Client: The target is a DJ-1/PfpI domain-containing protein from an Alphaproteobacteria bacterium: MLVLPGGVKALEKLRQEKHVPAFIARWNERRKPIASTCHGAQLLISAKVAKGRKLSAYYSIEDDVNNAGAQYVNAPFVVDGNLVSSPHYQWMGEWMNAAIDLARKA

The starting antibody Fv is: VH: EVQLVESGGGLVQPGGSLRLSCAASGFTFDFAFFHWVRQAPGKGLEWIGEINLDGTYTNVHEKFKDRFTISVDKAKNSAYLQMNSLRAEDTAVYYCTRVDVHYDSYEKTVVWGQGTLVTVSS VL: DIQLTQSPSSLSASVGDRVTITCRASESVELFGVVLLQWYQQKPGKAPKLLIYAGSKLQSGVPSRFSGSGSGTDFTLTISSLQPEDFATYYCQQNFRGYTFGQGTKLEIK

Predicted starting complex, target first:
Amino acid sequence: MLVLPGGVKALEKLRQEKHVPAFIARWNERRKPIASTCHGAQLLISAKVAKGRKLSAYYSIEDDVNNAGAQYVNAPFVVDGNLVSSPHYQWMGEWMNAAIDLARKA
Amino acid sequence: EVQLVESGGGLVQPGGSLRLSCAASGFTFDFAFFHWVRQAPGKGLEWIGEINLDGTYTNVHEKFKDRFTISVDKAKNSAYLQMNSLRAEDTAVYYCTRVDVHYDSYEKTVVWGQGTLVTVSS
Amino acid sequence: DIQLTQSPSSLSASVGDRVTITCRASESVELFGVVLLQWYQQKPGKAPKLLIYAGSKLQSGVPSRFSGSGSGTDFTLTISSLQPEDFATYYCQQNFRGYTFGQGTKLEIK
């Protein structure tokens, strides 16, 4: 299972590293489980794997998610195929339980 | 000046129905949840459920799912608790609450209404 | 549901006393250092007021004599020097999985 945590400074650096978005794209192409939270969705956008997906992310990037062709949802967690996403660490327990359930089915 | 105002409480017979309202004003955060919490006289706090501001996500505790429904009207910035098949044990003060996350300070604001009393008695 | 058990259920104390109230969860309410446990104060006829969030973080506007500590399943609310306005009922609350409250601890004047 691939975990994309928050942290704006780290994610700004990682999304510019060519191999990081490329790795995420290959991971998703194989339909392997992805758990993202907070700003972690920035990596999904840079990997071009957010389009057509239902997901959540940190509140400040709702427009980025929608403009990337996804549907933003404000919920404790959102499951869409191999992706489970959450907007904020206040939902850490709900998000991780959903992510473990998703990984068990993979 | 943020505020939550509950209304719709009152006296109702067992088996009856009641709809509670929670009107929000002064909030600027668009990613909050409304929660309903009740407190029976002399007892502790009991969580009922939550709903996001556009109604795309709702979660009601299993204890209440068959009798209670939570809804929202985004245009009125209001949440509702529909209670059916009421029993004496549902007698309580019903609170709505809302959590806003303040972006610049990362602190949370938790707001409670004043509560509305529901009495289920014959 | 994650059960929260507070101890004691009630206690009597004098102004100036140091008071501790404990909350034990039936399951961990912490993961990766993120603690999802709150403390509330409630006075008769009033709505609850948030004191502590994330186990130990003081809510804005709450006096510094209030503090929270603990991890995993065991948490403590401490009032370092009790004031007259602190006589109230205190609840712990978790939102790690679902939402539950402790049964409450009533703090009375001795």

Consultant: Every structure and binding effect discussed here is a computed prediction rather than a measurement.

Client: With each chain numbered sequentially, round one pairs heavy-chain p.Ser105Thr with light-chain p.Gly98Asn. Ser105 has no stable contact, while the Gly98 backbone hydrogen-bonds to target Glu94. What is the expected binding outcome?

Consultant: Probably diminished binding. Thr105 still makes no lasting contact, Asn98 only grazes Glu94, and light-chain Tyr99 leaves target Trp91. The lost hydrogen bond may matter, as may heavy-chain Glu50 now lying near the likewise negative Glu94.

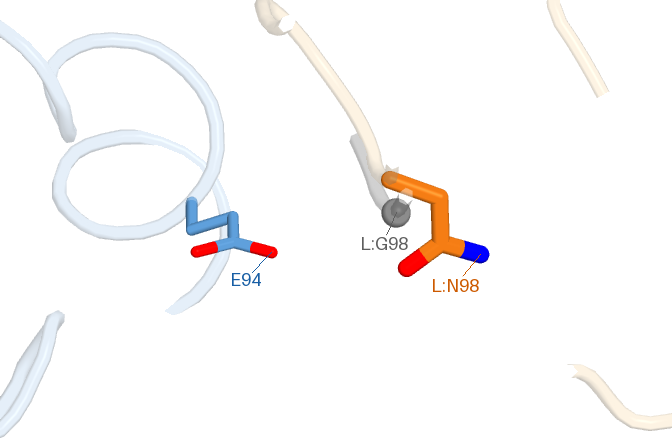
Light-chain p.Gly98Asn beside target Glu94, with the old side chain gray, the new one orange and the target blue. Here and below, any dashes link polar atoms that lie close in one sampled model; the description keeps to bonds found in a majority of the models.

Client: Round two makes light-chain p.Gly98Arg and p.Tyr99Met. Gly98 bonds to target Glu94, and Tyr99 rests against target Trp91. Is this variant predicted to be the better binder?

Consultant: Yes, predicted better, and it becomes the working design. Arg98 keeps the backbone bond, while Met99 has no stable contact. A positive charge near Glu94 plausibly helps, though the changes are not separated.

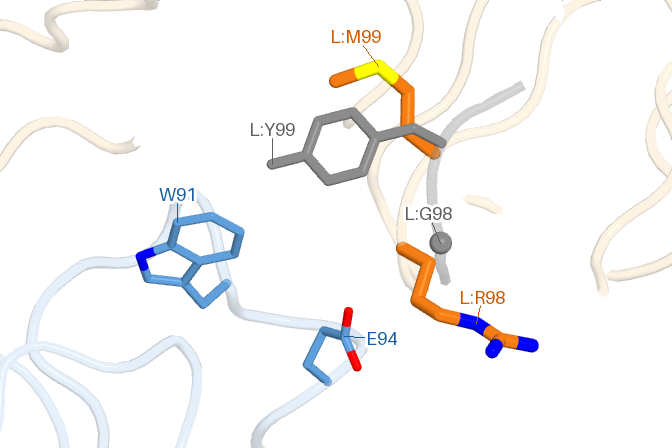
Light-chain p.Gly98Arg and p.Tyr99Met with target Trp91 and Glu94.

Client: Round three brings heavy-chain p.Phe29Leu, p.Ala32Gly, p.Glu50Asp and p.Tyr103His. The old residues respectively touch target Tyr59, graze Asn74, sit near Glu94 and lean on Tyr58. What does this do to affinity?

Consultant: It lowers predicted affinity. Only His103 retains its contact, and heavy-chain Phe31 loses its packing with target Glu62, Tyr72 and Asn74. Smaller neighbours may support that ring less well.

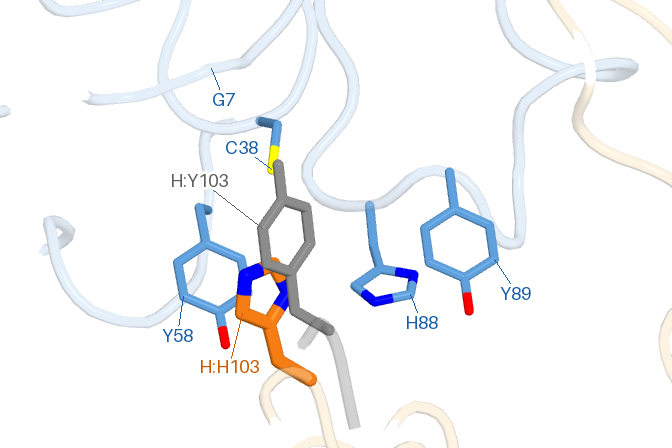
Heavy-chain p.Tyr103His with target Tyr58, His88 and Tyr89.

Client: Round four combines heavy-chain p.Phe31Ser and p.Tyr103Thr with light-chain p.Phe32Met and p.Phe96Ser. Phe31 lies against target Tyr59, Glu62, Tyr72 and Asn74, Tyr103 against Tyr58, Phe32 against Met92 and Met96, and Phe96 against Gly93. What outcome is expected?

Consultant: Probably much weaker binding. Both serines keep their backbone bonds and Thr103 still meets Tyr58, but Ser31 packs only against Tyr59, Met32 loses Met92, and Ser96 loses Gly93. Removing so much aromatic surface is the likely cost.

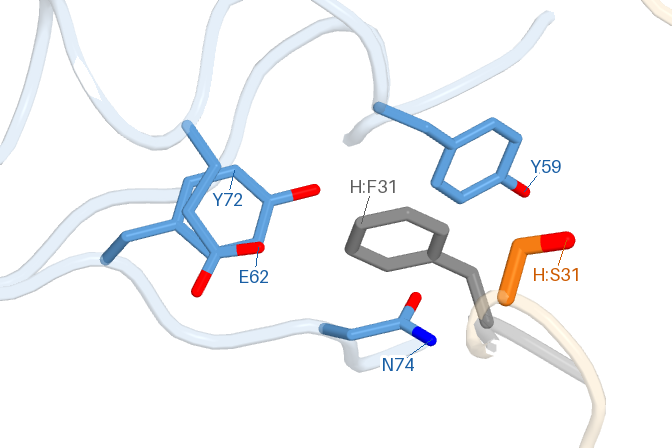
Heavy-chain p.Phe31Ser with target Tyr59, Glu62, Tyr72 and Asn74.

Client: Round five makes heavy-chain p.Phe31Val, p.Phe33Trp and p.Tyr103His, plus light-chain p.Leu31Ala. Phe31 and Tyr103 sit as before, Phe33 covers target Asn74, Ala75, Pro76 and Trp91, and Leu31 touches target Met92 and Met96. Is this predicted to bind better?

Consultant: No, predicted far worse. Val31 keeps only target Tyr59, Trp33 only Trp91, and Ala31 only Met92, while His103 disengages. Poorer fit across both chains probably adds up.

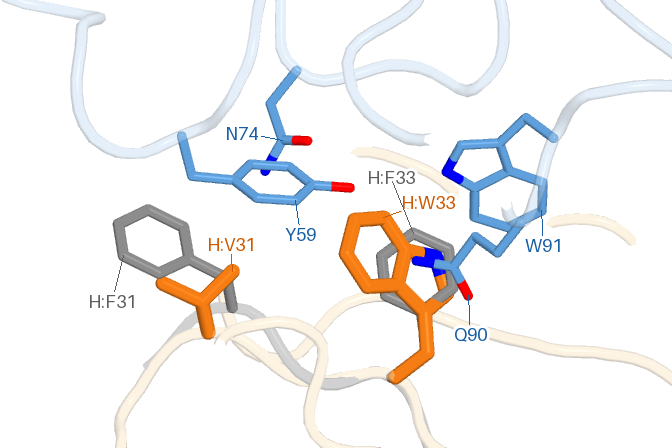
Heavy-chain p.Phe33Trp and p.Phe31Val with target Tyr59, Asn74, Gln90 and Trp91, the old binder overlaid on the new pose.

Client: Round six has heavy-chain p.Ala32Thr and p.Tyr57Leu with light-chain p.Leu36Arg and p.Phe96Tyr. Ala32 skims target Asn74, Tyr57 covers Ala75 and Pro76, Leu36 meets Gln90, and Phe96 touches Gly93 and bonds backbone to backbone with Glu94. What happens to affinity?

Consultant: It is predicted to fall sharply, and the pose shifts. Leu57 holds its contacts, but Thr32 has none, Arg36 merely brushes target Tyr89, and Tyr96 reaches target Met92 while its backbone bond moves to Gly93. The larger, more polar light-chain residues may not fit the original pose.

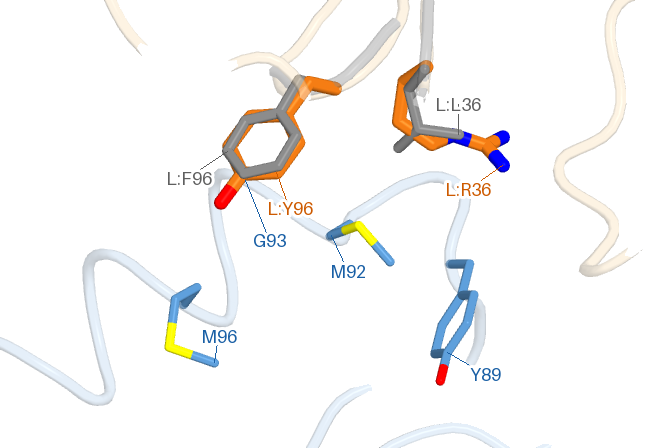
Light-chain p.Phe96Tyr and p.Leu36Arg with target Tyr89, Met92, Gly93 and Met96, the old binder overlaid on the new pose.

Client: Round seven makes heavy-chain p.Phe31Tyr, p.Tyr57Phe and p.Tyr106Phe, plus light-chain p.Arg97Leu. Phe31 occupies the patch around target Glu62, Tyr57 covers Ala75 and Pro76, Tyr106 meets Tyr89, and Arg97 grazes Glu94 and Asn97. What is the expected outcome?

Consultant: Probably improved binding, making this the working design. Tyr31 keeps its packing and adds a hydrogen bond to Glu62, while Phe57 preserves its contacts. Phe106 also reaches target His88, and Leu97 settles against target Gly93, Glu94 and Asn97. A hydroxyl suited to the carboxylate and closer packing may both contribute.

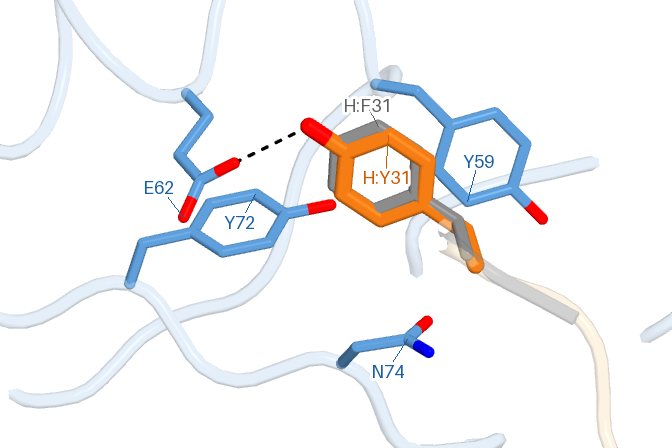
Heavy-chain p.Phe31Tyr with target Tyr59, Glu62, Tyr72 and Asn74.

Client: Round eight pairs heavy-chain p.Phe33Trp and p.Phe57Gly. Both old rings touch target Ala75 and Pro76, and Phe33 also meets Asn74 and Trp91. Is this the better binder in the predictions?

Consultant: No, predicted much worse, despite new contacts from heavy-chain Tyr103. Trp33 loses Asn74, which is all that Gly57 even brushes. Stripping a ring from the nonpolar Ala75 and Pro76 probably hurts, and tryptophan may be too bulky.

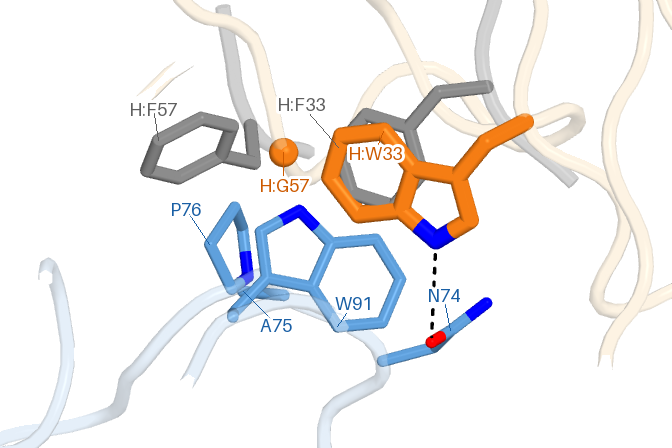
Heavy-chain p.Phe33Trp and p.Phe57Gly with target Asn74, Ala75, Pro76 and Trp91.

Client: Round nine makes heavy-chain p.Phe33Tyr, at that same site, and light-chain p.Leu97Pro, where leucine touches target Gly93, Glu94 and Asn97. What does that do to affinity?

Consultant: Predicted affinity drops steeply. Tyr33 gains hydrogen bonds to the target backbone at Asn74 and Ala75, but Pro97 loses Asn97, and light-chain Phe96 loses its bond to Glu94. Proline may distort that binder loop, so tyrosine's own effect is unclear.

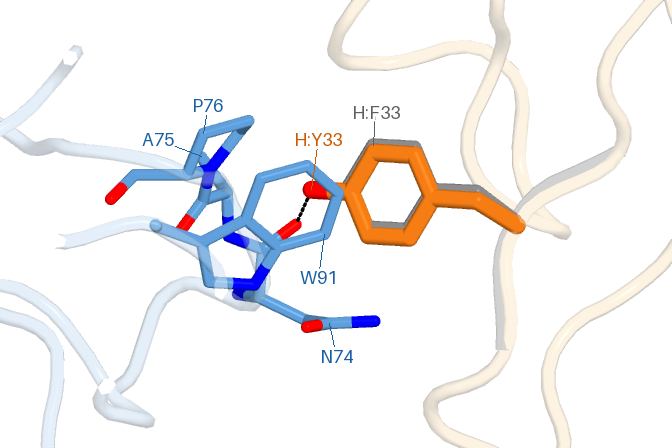
Heavy-chain p.Phe33Tyr with target Asn74, Ala75, Pro76 and Trp91.

Client: Round ten joins heavy-chain p.Tyr103Trp to light-chain p.Phe96Ile. Tyr103 now only skims target Tyr58, while Phe96 rests on Gly93 and bonds to Glu94. What should we expect?

Consultant: Probably greatly diminished binding. Yet Trp103 packs and bonds with Tyr58, and Ile96 keeps the old contacts while adding a backbone bond to Gly93. The contacts do not explain this result.

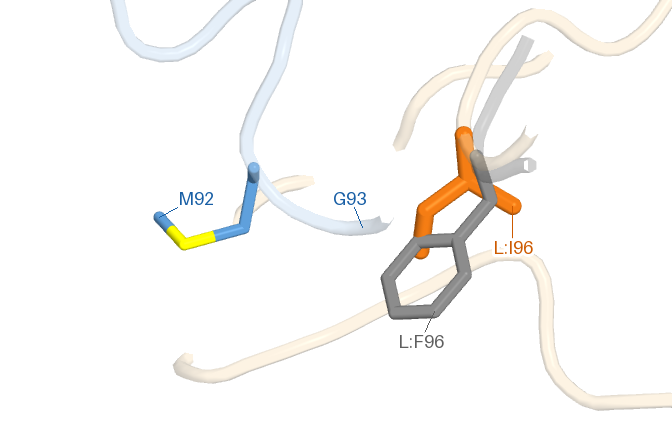
Light-chain p.Phe96Ile with target Met92 and Gly93.

Client: Round eleven makes heavy-chain p.Tyr31Ser and p.Phe106Met. Tyr31 engages target Tyr59, Glu62, Tyr72 and Asn74, and Phe106 covers His88 and Tyr89. Is this predicted to bind better?

Consultant: No, predicted far worse. Ser31 retains only Tyr59, Met106 trades His88 for target Gln90, and heavy-chain Phe29 and Phe33 lose contacts too. The ring at position 31 seems to brace its whole loop.

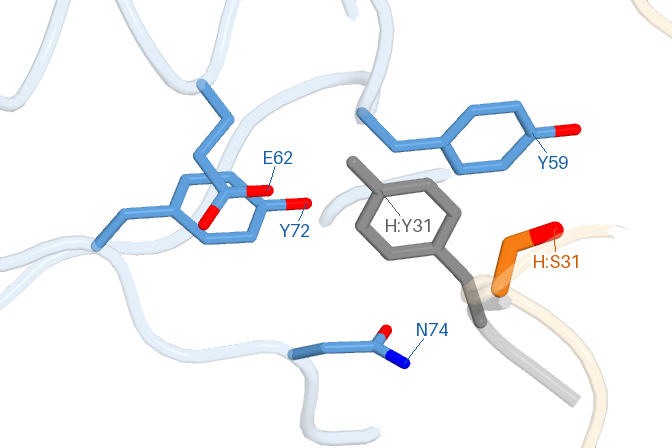
Heavy-chain p.Tyr31Ser with target Tyr59, Glu62, Tyr72 and Asn74.

Client: Round twelve has light-chain p.Leu36Ile and p.Phe96Asp. Leu36 touches target Gln90, and Phe96 engages Gly93 and Glu94. How does affinity respond?

Consultant: It is predicted to fall a long way. Ile36 scarcely reaches Gln90, and Asp96 loses the backbone bond while lying against Glu94. Repulsion between these acids is a likely contributor.

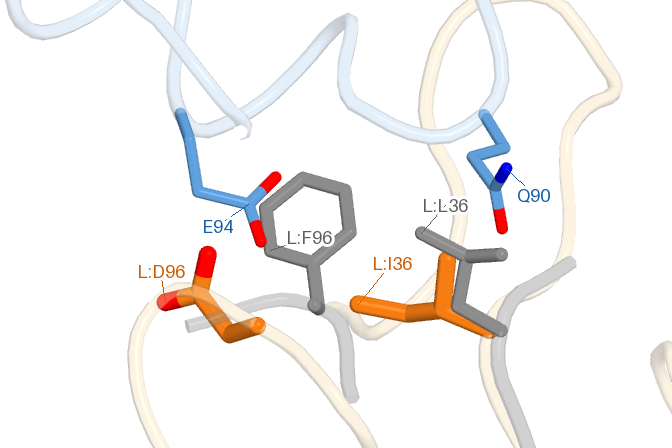
Light-chain p.Phe96Asp and p.Leu36Ile with target Gln90 and Glu94, the old binder overlaid on the new pose.

Client: Round thirteen pairs heavy-chain p.Ala32Ile with light-chain p.Leu36Phe. Ala32 grazes target Asn74, and Leu36 meets Gln90. What is the expected outcome?

Consultant: Probably much weaker binding. Ile32 still only grazes Asn74, and Phe36 keeps Gln90 and adds target Met92. The extra bulk might strain the binder's loops, but the contacts show no clear cause.

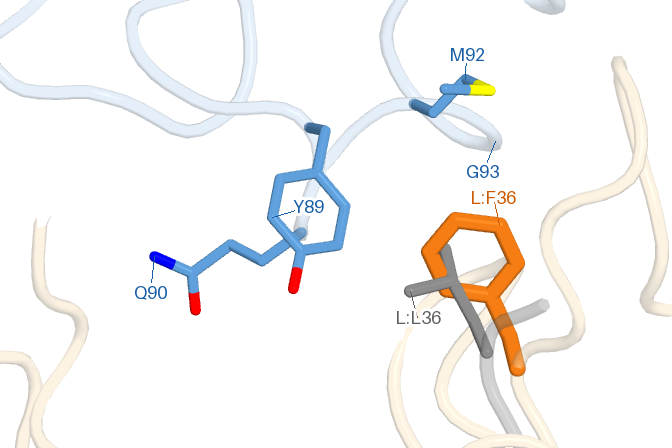
Light-chain p.Leu36Phe with target Tyr89, Gln90, Met92 and Gly93.

Client: Round fourteen makes light-chain p.Leu97Ser and p.Arg98Asp. Leu97 lies against target Gly93, Glu94 and Asn97, and the Arg98 backbone bonds to Glu94. Is this predicted to be the better binder?

Consultant: No, predicted worse. Ser97 only brushes Glu94 and Asn97, and Asp98 keeps the bond but puts a negative charge beside Glu94. Lost packing and repulsion could both contribute.

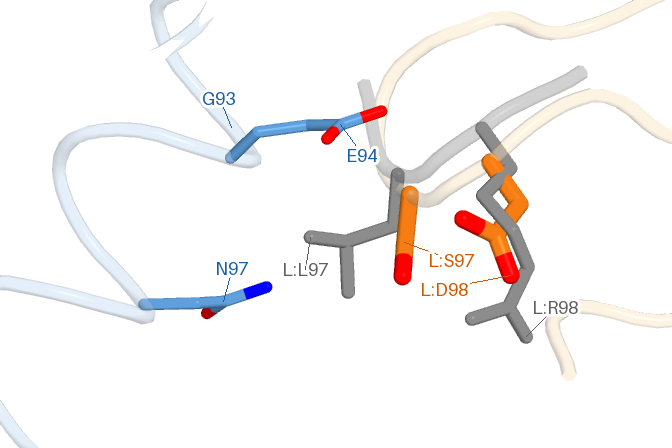
Light-chain p.Leu97Ser and p.Arg98Asp with target Gly93, Glu94 and Asn97.

Client: Round fifteen combines heavy-chain p.Phe29Trp and light-chain p.Phe96Asn. Phe29 leans on target Tyr59, and Phe96 on Gly93. What does this do to affinity?

Consultant: It lowers predicted affinity greatly. Trp29 keeps Tyr59, but heavy-chain Tyr31 loses target Tyr72. Asn96 leaves Gly93 while still bonding to target Glu94, suggesting that the backbone bond alone is not enough.

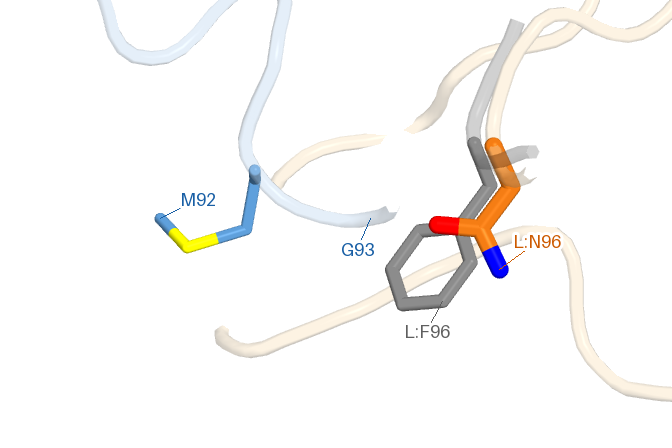
Light-chain p.Phe96Asn with target Met92 and Gly93.

Client: Which design is best overall?

Consultant: The one carrying the changes from rounds two and seven, predicted to bind far better than the start through a confidently modelled interface: VH: EVQLVESGGGLVQPGGSLRLSCAASGFTFDYAFFHWVRQAPGKGLEWIGEINLDGTFTNVHEKFKDRFTISVDKAKNSAYLQMNSLRAEDTAVYYCTRVDVHYDSFEKTVVWGQGTLVTVSS VL: DIQLTQSPSSLSASVGDRVTITCRASESVELFGVVLLQWYQQKPGKAPKLLIYAGSKLQSGVPSRFSGSGSGTDFTLTISSLQPEDFATYYCQQNFLRMTFGQGTKLEIK

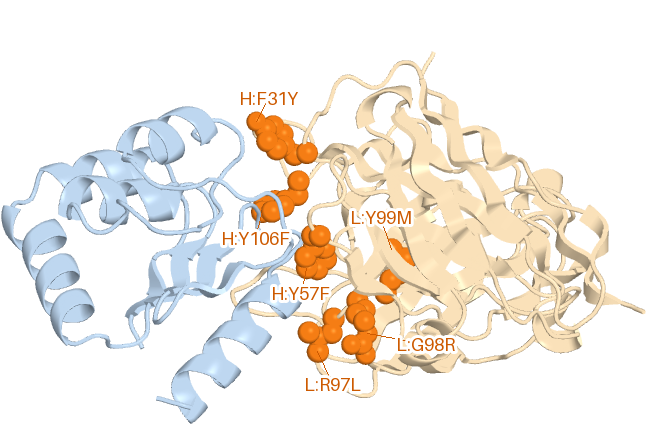
The whole final complex, with the target pale blue, the binder pale orange and side chains that differ from the start as orange spheres.

Client: So what does this target want from a binder?

Consultant: The predictions favor aromatic heavy-chain contacts: Phe29 on target Tyr59, Tyr31 packing nearby and bonding to target Glu62, Phe33 and Phe57 over target Ala75 and Pro76, and Phe106 on target His88 and Tyr89. They also favor nonpolar light-chain Leu31, Phe32 and Val34 around target Met92, with Leu36 on target Gln90. Beside target Glu94, they prefer light-chain Phe96, a nonpolar Leu97 and a positive Arg98, with the backbone bonds intact.

They disfavor acids at light-chain 96 or 98, small residues at heavy-chain 31, and every replacement tried for heavy-chain Phe33 or light-chain Leu36 and Phe96, even those that add contacts. Because the changes always come in groups, each single-position preference remains an inference.